# Fitting a nanobody to a lysine-rich helical surface

How can a binder cover greasy side chains that sit among positive charges? This site, on a type II toxin-antitoxin system RelE/ParE family toxin from Paenibacillaceae, mixes aromatic and leucine residues with lysines, which offer both charged tips and hydrocarbon stems. All structures and outcomes here are computed, and real binding may differ.

Target: MSSESYIQPFIEQMIRNYRVDIRFKQGVLTEDLADYPKGDLKLILKAILKRFKTNSNPHDTVPGWVLHGDLKGAYKIRLLDEGIRIVYRIAEERADVTIVEIYAVGPRKNEMAYQIAKNRKDW

Starting nanobody: QVQLQESGGGLVQAGGSLRLTCALSERNLSFWTVGWFRQPPGKEREFVASLDLDTGSTHYTDSVKGRFTISRDNAENTLYLQMNSLKTEDTAVYYCAAAFLSLDNNANSYGYWGQGTQVTVSS

The predicted pose of the binder on its target:
């Protein structure tokens, strides 16, 4: 899979339209997303876009988005029909842009997405 | 950065036909949607038609269904709007627009725009 054809437009659109700078931790593009078919990739990217369309910063008090335990300080996005989870963190909130780091994308099954994120935790 | 350039506008009598062309600067447009919008004199820009470049799925505003057809040249990076049975209320500046991961057909969801081409339908 070549991420260059879609990642740059995605990042540019998130900044331009929603003032969110999406950054991907090492491994997300080359490992996590590598085996998803185009249709699922589109849904994954749309889910990230929808999370920030009207709000650049989820509140800590949104219970369904917040992670606990070893991943405290991170959030999740759920693609329920596909059984996919996206783990992210609000890395920085500037006046003009919010920096969001995507830590993992993977199956909900067997806690895989969360295990991937735990292996990349750097906060 | 995708760039768009419209052509094919002009003066046409009611009942006539016109084909608008939209040239795109980028060839690899996975996850992109192209839309046609129009701005009638003294009114807000309004949605006309869209084409999902991955699936070929199309959408049309009710007032143009059955009269307008959006399409893509498979060999060219070129999109068309075939406008048949034109009416005076179709008079407008027509814009080609593109969105990465379009969530809806609102103009605010489209980040890339051409400069527009005038279509004038006389009775």
């Amino acid at each position: 899979m070549s991420s260059e054809s879609y990642i740059q437009p995605f990042i540019e659109q998130m900044i331009r339209n929603y003032r969110v700078d999406i950054r991907f931790k090492q491994g997300v593009l080359t490992e996590d997303l590598a085996d998803y078919p185009k249709g699922d990739l589109k849904l994954i990217l749309k889910a990230i876009l929808k999370r920030f369309k009207t709000n650049s910063n989820p509140h800590d008090t949104v219970p369904g988005w917040v992670l606990h335990g070893d991943l405290k300080g991170a959030y999740k996005i759920r693609l329920l029909d596909e059984g996919i989870r996206i783990v992210y963190r609000i890395a920085e909130e500037r006046a003009d842009v919010t920096i969001v780091e995507i830590y993992a994308v993977g199956p909900r099954k067997n806690e895989m997405a969360y295990q991937i994120a735990k292996n990349r935790k750097d906060w | 950065q995708v760039q768009l350039q419209e052509s094919g506008g002009g003066l046409v009598q009611a009942g006539g036909s016109l084909r608008l062309t939209c040239a795109l600067s980028e060839r690899n447009l996975s996850f992109w949607t192209v839309g046609w919008f129009r701005q009638p004199p003294g009114k807000e820009r309004e949605f006309v038609a869209s084409l999902d470049l991955d699936t070929g799925s199309t959408h049309y505003t009710d007032s143009v269904k059955g009269r307008f057809t959006i399409s893509r040249d498979n060999a060219e990076n070129t999109l068309y709007l075939q406008m048949n049975s034109l009416k005076t209320e179709d008079t407008a500046v027509y814009y080609c627009a593109a969105a990465f991961l379009s969530l809806d057909n609102n103009a605010n969801s489209y980040g890339y725009w051409g400069q527009g081409t005038q279509v004038t339908v006389s009775s």

Numbering is sequential along each chain, not an antibody scheme. Initially, binder F31 in CDR1 and F100, L101 and L103 in CDR3 make nonpolar contacts with the target's helices, while CDR2's D52 and D54 form salt bridges to its lysines. Each round's replacements are made on the binder's best version so far, the baseline.

## Round 1

What does D104->E/S109->L do in CDR3?

Result: Predicted affinity increases, giving a new baseline. Serine only grazed target N17; leucine rests against it and adds a backbone hydrogen bond. Binder N108 also bonds to target R16. These gains may outweigh position 104's lost salt bridge to target K53.

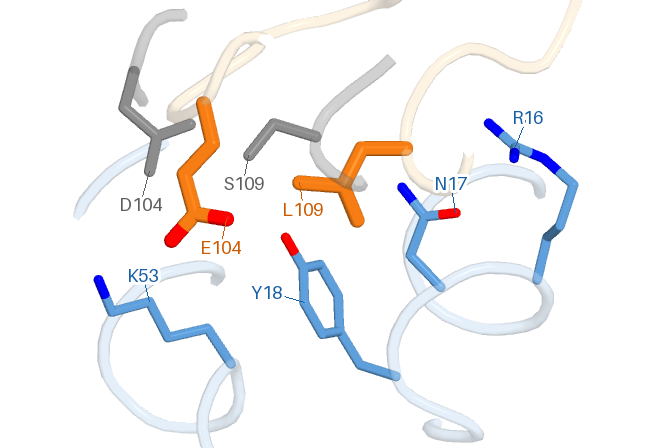
D104->E/S109->L near target R16, N17 and K53, with old side chains gray, new ones orange and target residues blue. Throughout, dashed lines are the polar contacts of just the one model drawn; only those that persist from model to model count as bonds in the text.

## Round 2

How does F31->G/F100->I/L101->I/Y110->F fare?

Result: Predicted affinity decreases sharply, and the model cannot place the binder reliably. Binder F31, F100 and L101 together covered target Y6, F10 and L45. Removing rings and shifting a branch point plausibly spoils that fit.

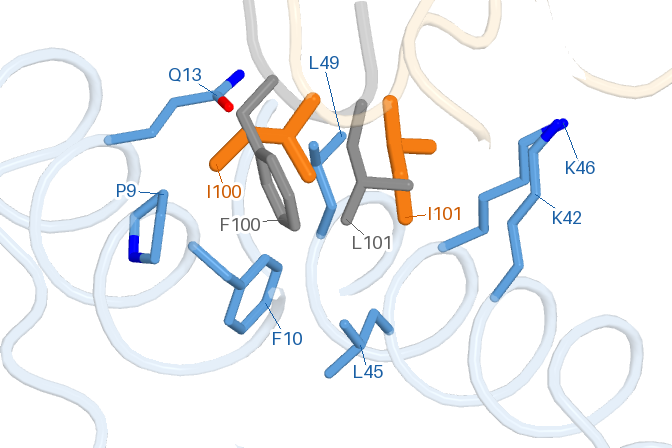
F100->I/L101->I near target P9, F10 and L45.

## Round 3

What follows from N28->F/Y110->S, in CDR1 and CDR3?

Result: Predicted affinity decreases. Serine gains hydrogen bonds to target N17, but F28 finds no lasting partner, and binder L103 loses target L49 and K50. The polar gains may not repay the disturbed packing.

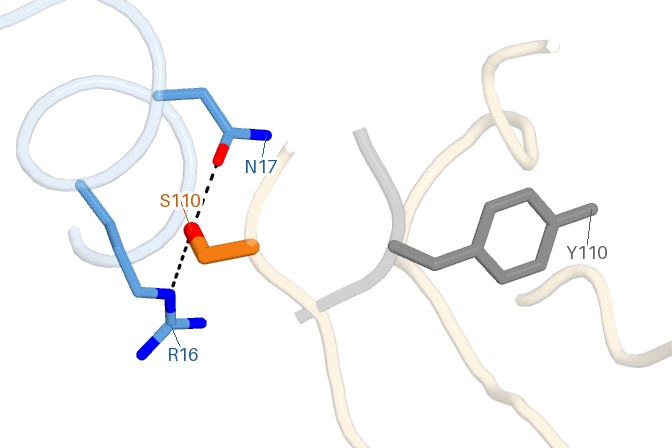
Y110->S near target R16 and N17, with the old binder laid onto the new pose.

## Round 4

And N28->F/F100->D/L101->G/Y112->L?

Result: There is a large decrease in predicted affinity, with no dependable pose. Aspartate would put charge where binder F100 met target Y6, P9 and F10, a costly burial, while glycine removes the neighbouring leucine's side chain.

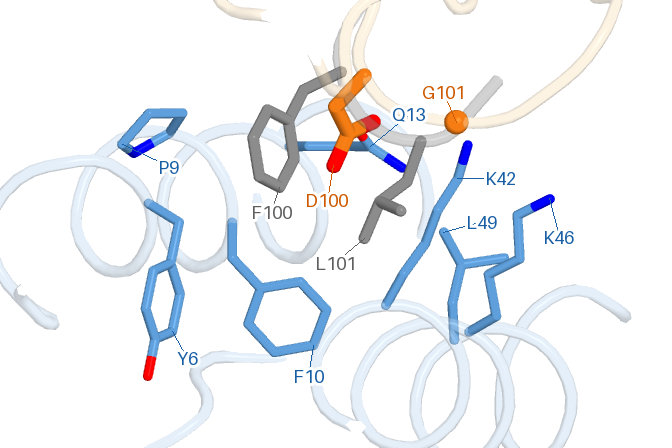
F100->D/L101->G near target Y6, P9 and F10, with the variant laid onto the earlier pose.

## Round 5

What happens with F31->G/A107->P/L109->E/G111->A?

Result: Predicted affinity decreases steeply, and placement is uncertain. Glycine cannot fill the space binder F31 occupied among target Y6, L41 and L45, though the CDR3 replacements may contribute too.

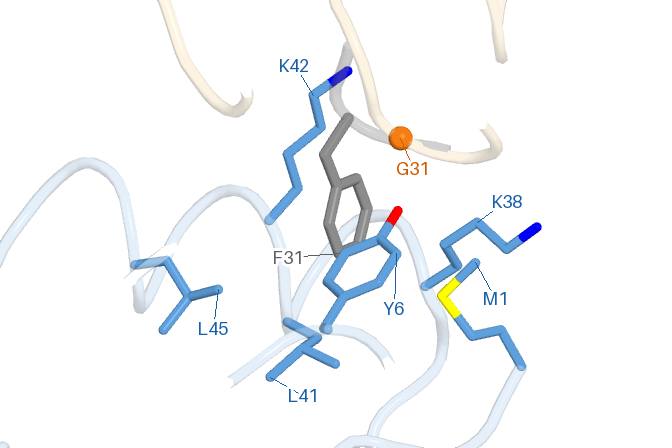
F31->G near target Y6, L41 and L45.

## Round 6

What about F31->L/L109->I, which keeps both positions hydrophobic?

Result: Predicted affinity decreases greatly. I109 retains contact with target N17, but L31 holds only K42, giving up M1, Y6, K38, L41 and L45. Position 31 seems to need the ring's breadth as well as its greasiness.

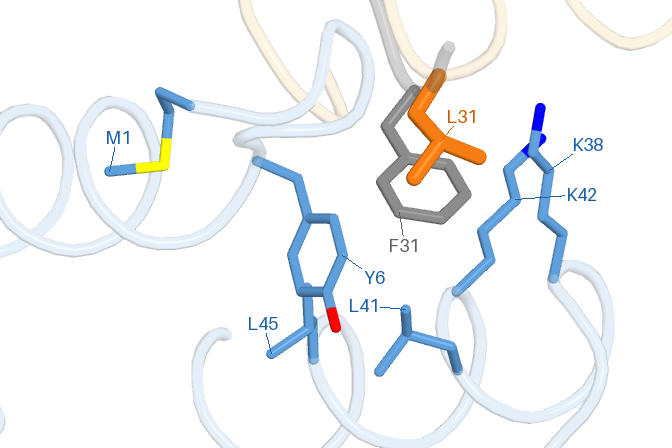
F31->L near target Y6, K38, K42 and L45.

## Round 7

Where does F31->G/V34->L/L109->E lead?

Result: To a large decrease in predicted affinity. G31 hydrogen-bonds through its backbone to target K42, as E109 does to Q13 and N17, while L34 stays off the interface. These bonds apparently cannot substitute for the lost nonpolar contact.

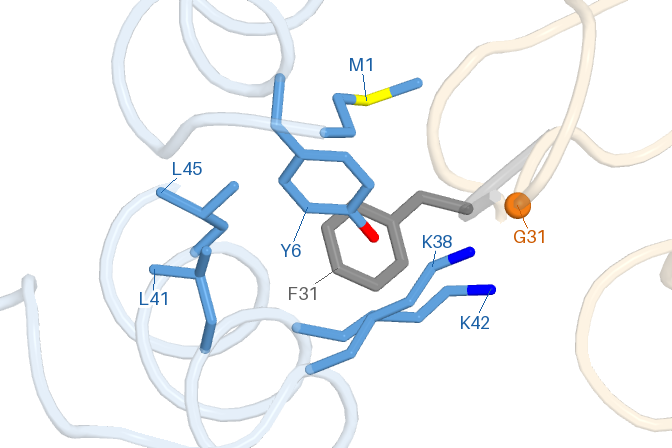
F31->G near target Y6, K42 and L45.

## Round 8

How does the complex respond to W32->Y/T55->D/N108->P/G111->A, spanning all three CDRs?

Result: Predicted affinity increases, and this becomes the baseline. A111 settles against target R16, which glycine only brushed. P108 keeps the backbone bond to R16 and may stiffen the loop. Y32 loosens contact with target P9, and D55 has no stable partner, so no single replacement can take the credit.

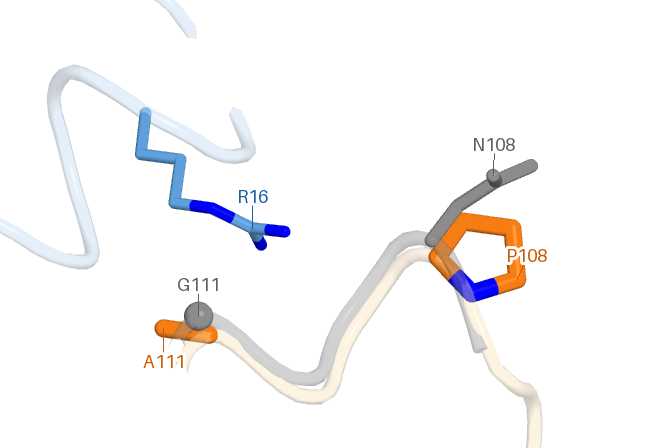
N108->P/G111->A beside target R16.

## Round 9

What comes of restoring two starting residues with Y32->W/L109->S?

Result: Predicted affinity decreases sharply. Neither residue holds the target, and binder P108, Y110 and A111 all release target R16. Leucine against target N17 may brace this whole stretch, although the tryptophan could share the blame.

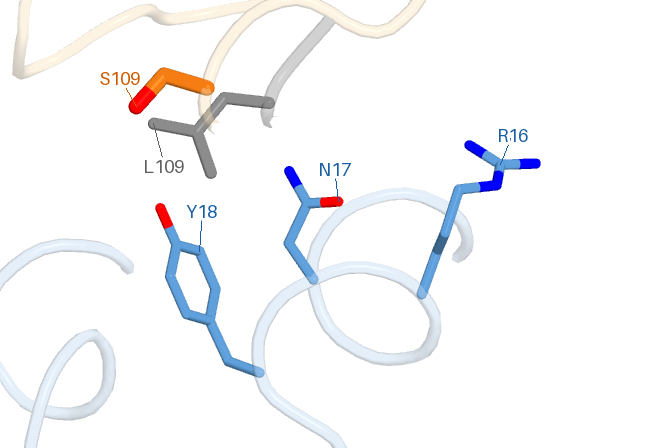
L109->S near target R16, N17 and Y18.

## Round 10

What is the effect of F31->G/V34->L/A107->P/L109->E?

Result: A steep decrease in predicted affinity. G31 only skims target Y6 and K42, E109 no longer nestles against N17, and the backbone bonds to R16 vanish. Both ends of the interface appear weakened.

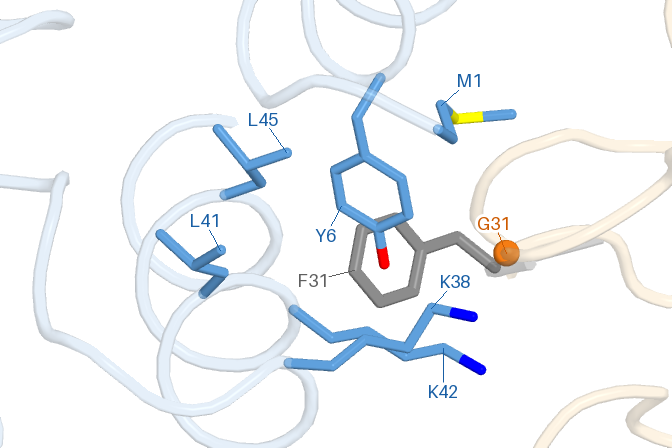
F31->G near target Y6, K38 and K42.

## Round 11

How about F31->Q/D52->F/F100->Y/Y112->I?

Result: Predicted affinity decreases greatly, and no trustworthy pose emerges. Binder D52 can no longer pair with target K42, and polar groups arrive where phenylalanines met Y6 and L45. Either change could be costly.

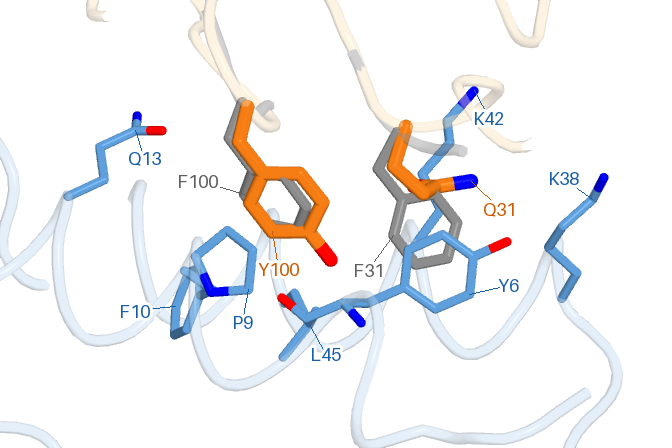
F31->Q/F100->Y near target Y6, F10, K42 and L45.

## Round 12

What does N28->S/F31->I/F100->E bring?

Result: Predicted affinity again decreases steeply, leaving the binding mode unresolved. Both rings that met target Y6 are gone. Glutamate might seem suited to a basic target, but position 100 faces largely nonpolar neighbours.

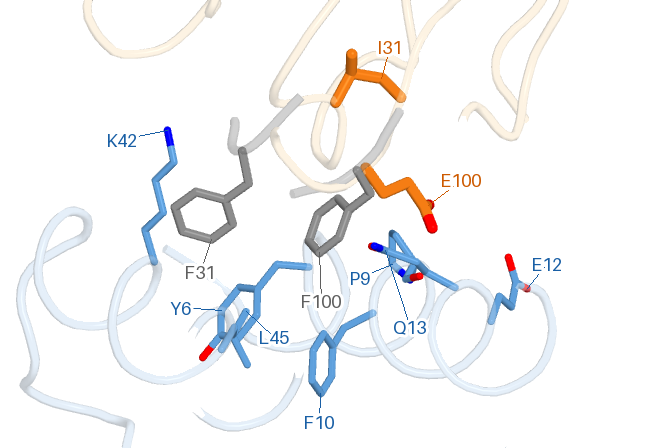
F31->I/F100->E near target Y6, F10 and L45, with the variant laid onto the earlier pose.

## Round 13

How does D54->V/F100->V/L101->Y compare with the baseline?

Result: The decrease in predicted affinity is large, and the pose is unreliable. Valine at 54 cannot form salt bridges to target K38 and K42. Shrinking position 100 while enlarging 101 may also mismatch the surface around target F10.

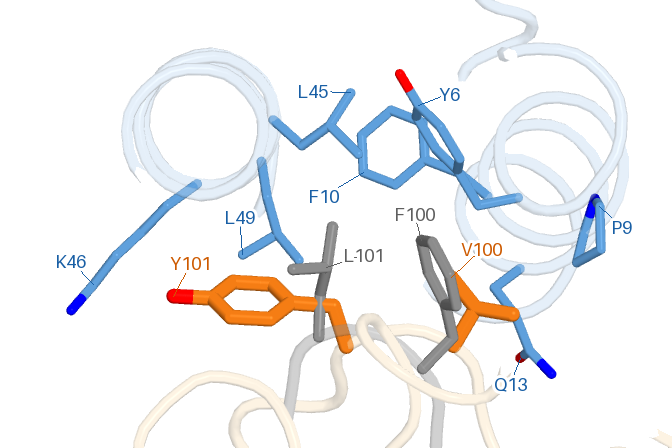
F100->V/L101->Y near target F10, L45 and K46.

## Round 14

What happens with L101->I/Y110->L in CDR3?

Result: Predicted affinity decreases sharply, with no convincing placement. Isoleucine branches nearer the backbone and may fit poorly where leucine met target F10, K42, L45 and K46. Binder Y110, whose backbone bonded to target R16, also changes, so the cause remains open.

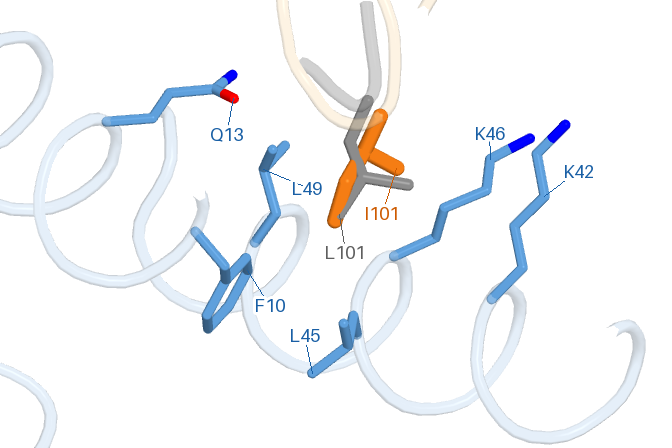
L101->I near target F10, K42, L45 and K46.

## Round 15

And F31->I/L101->I/Y110->R/A111->D?

Result: Predicted affinity decreases greatly, and the model settles on no clear arrangement. Two side chains that met target L45 change shape, while charges enter the segment lying along target R16. Their effects cannot be separated.

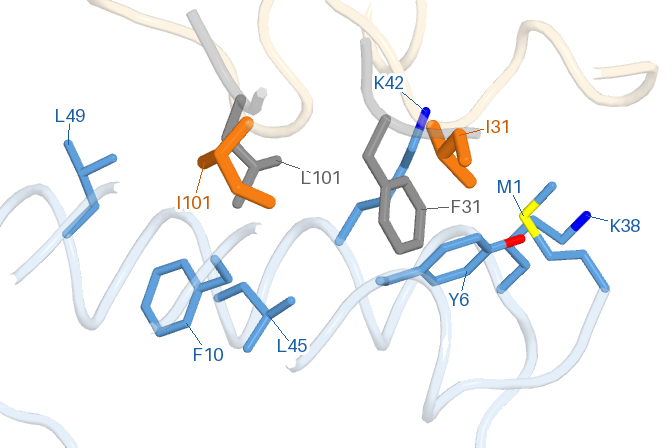
F31->I/L101->I near target Y6, F10 and L45.

## Round 16

What follows from D54->I/L109->K/Y110->R?

Result: A large decrease in predicted affinity, without a credible pose. The acid paired with target K38 and K42 disappears, and positive charges arrive near target R16. Lost attraction and added repulsion are both plausible causes.

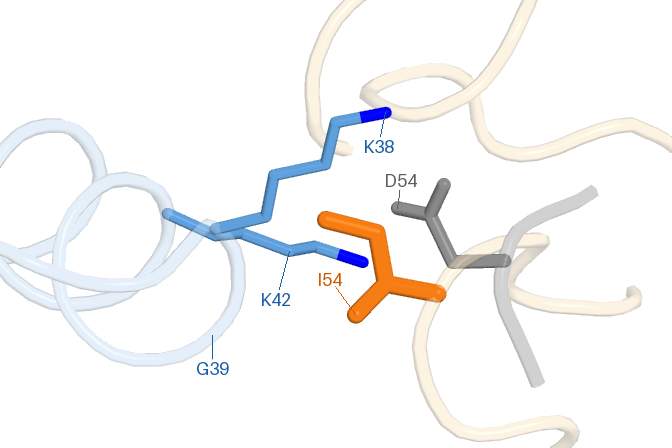
D54->I near target K38 and K42.

## Round 17

What does S30->T/S102->P/A107->P do in CDR1 and CDR3?

Result: Predicted affinity increases, and the replacements are kept. Position 30 trades a hydrogen bond to target K38 for contact with M1. Binder Y32 closes on target P9, while L101 leaves F10. Neither proline holds the target; they may preorganize CDR3, but the contacts alone do not explain the gain.

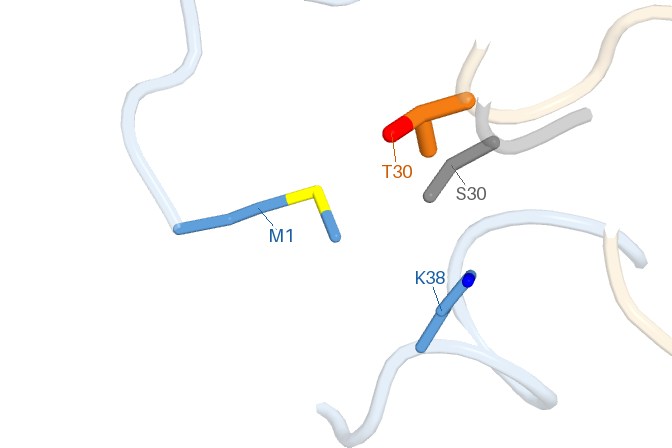
S30->T near target M1 and K38.

## What this target wants

The best design carries the replacements from rounds 1, 8 and 17. Its modelled interface is confident, and its predicted affinity is far above the start's.

Final nanobody: QVQLQESGGGLVQAGGSLRLTCALSERNLTFYTVGWFRQPPGKEREFVASLDLDDGSTHYTDSVKGRFTISRDNAENTLYLQMNSLKTEDTAVYYCAAAFLPLENNPPLYAYWGQGTQVTVSS

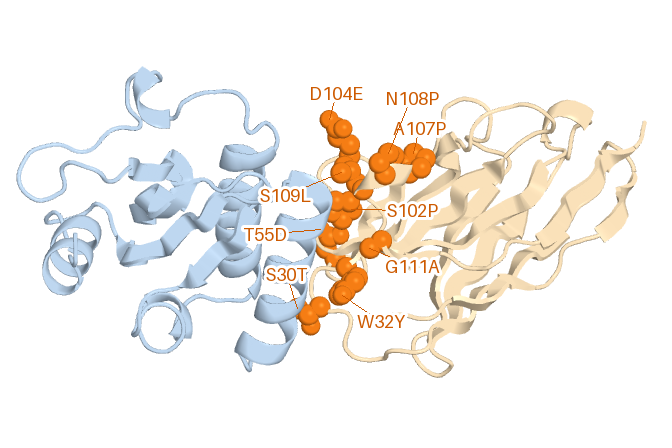
The final complex, with the target pale blue, the binder pale orange and side chains that differ from the start as orange spheres.

Every round changes several positions, so individual preferences are inferences. The predictions favor a hydrophobic centre on the binder: phenylalanines at 31 and 100 against target Y6 and L45, and leucines at 101 and 103 along target L49 and nearby lysine stems. Beside it, they favor aspartates at 52 and 54 to meet the charges of target K38 and K42.

Along target R16 and N17, the predictions favor leucine at binder position 109, a small alanine at 111 and backbone hydrogen bonds from 108 and 110. Prolines appear to suit 102, 107 and 108. The changes to avoid, in these models, are shrinking or rebranching the central hydrophobic side chains, placing polar groups among them, removing the CDR2 acids, and trading close packing for extra hydrogen bonds.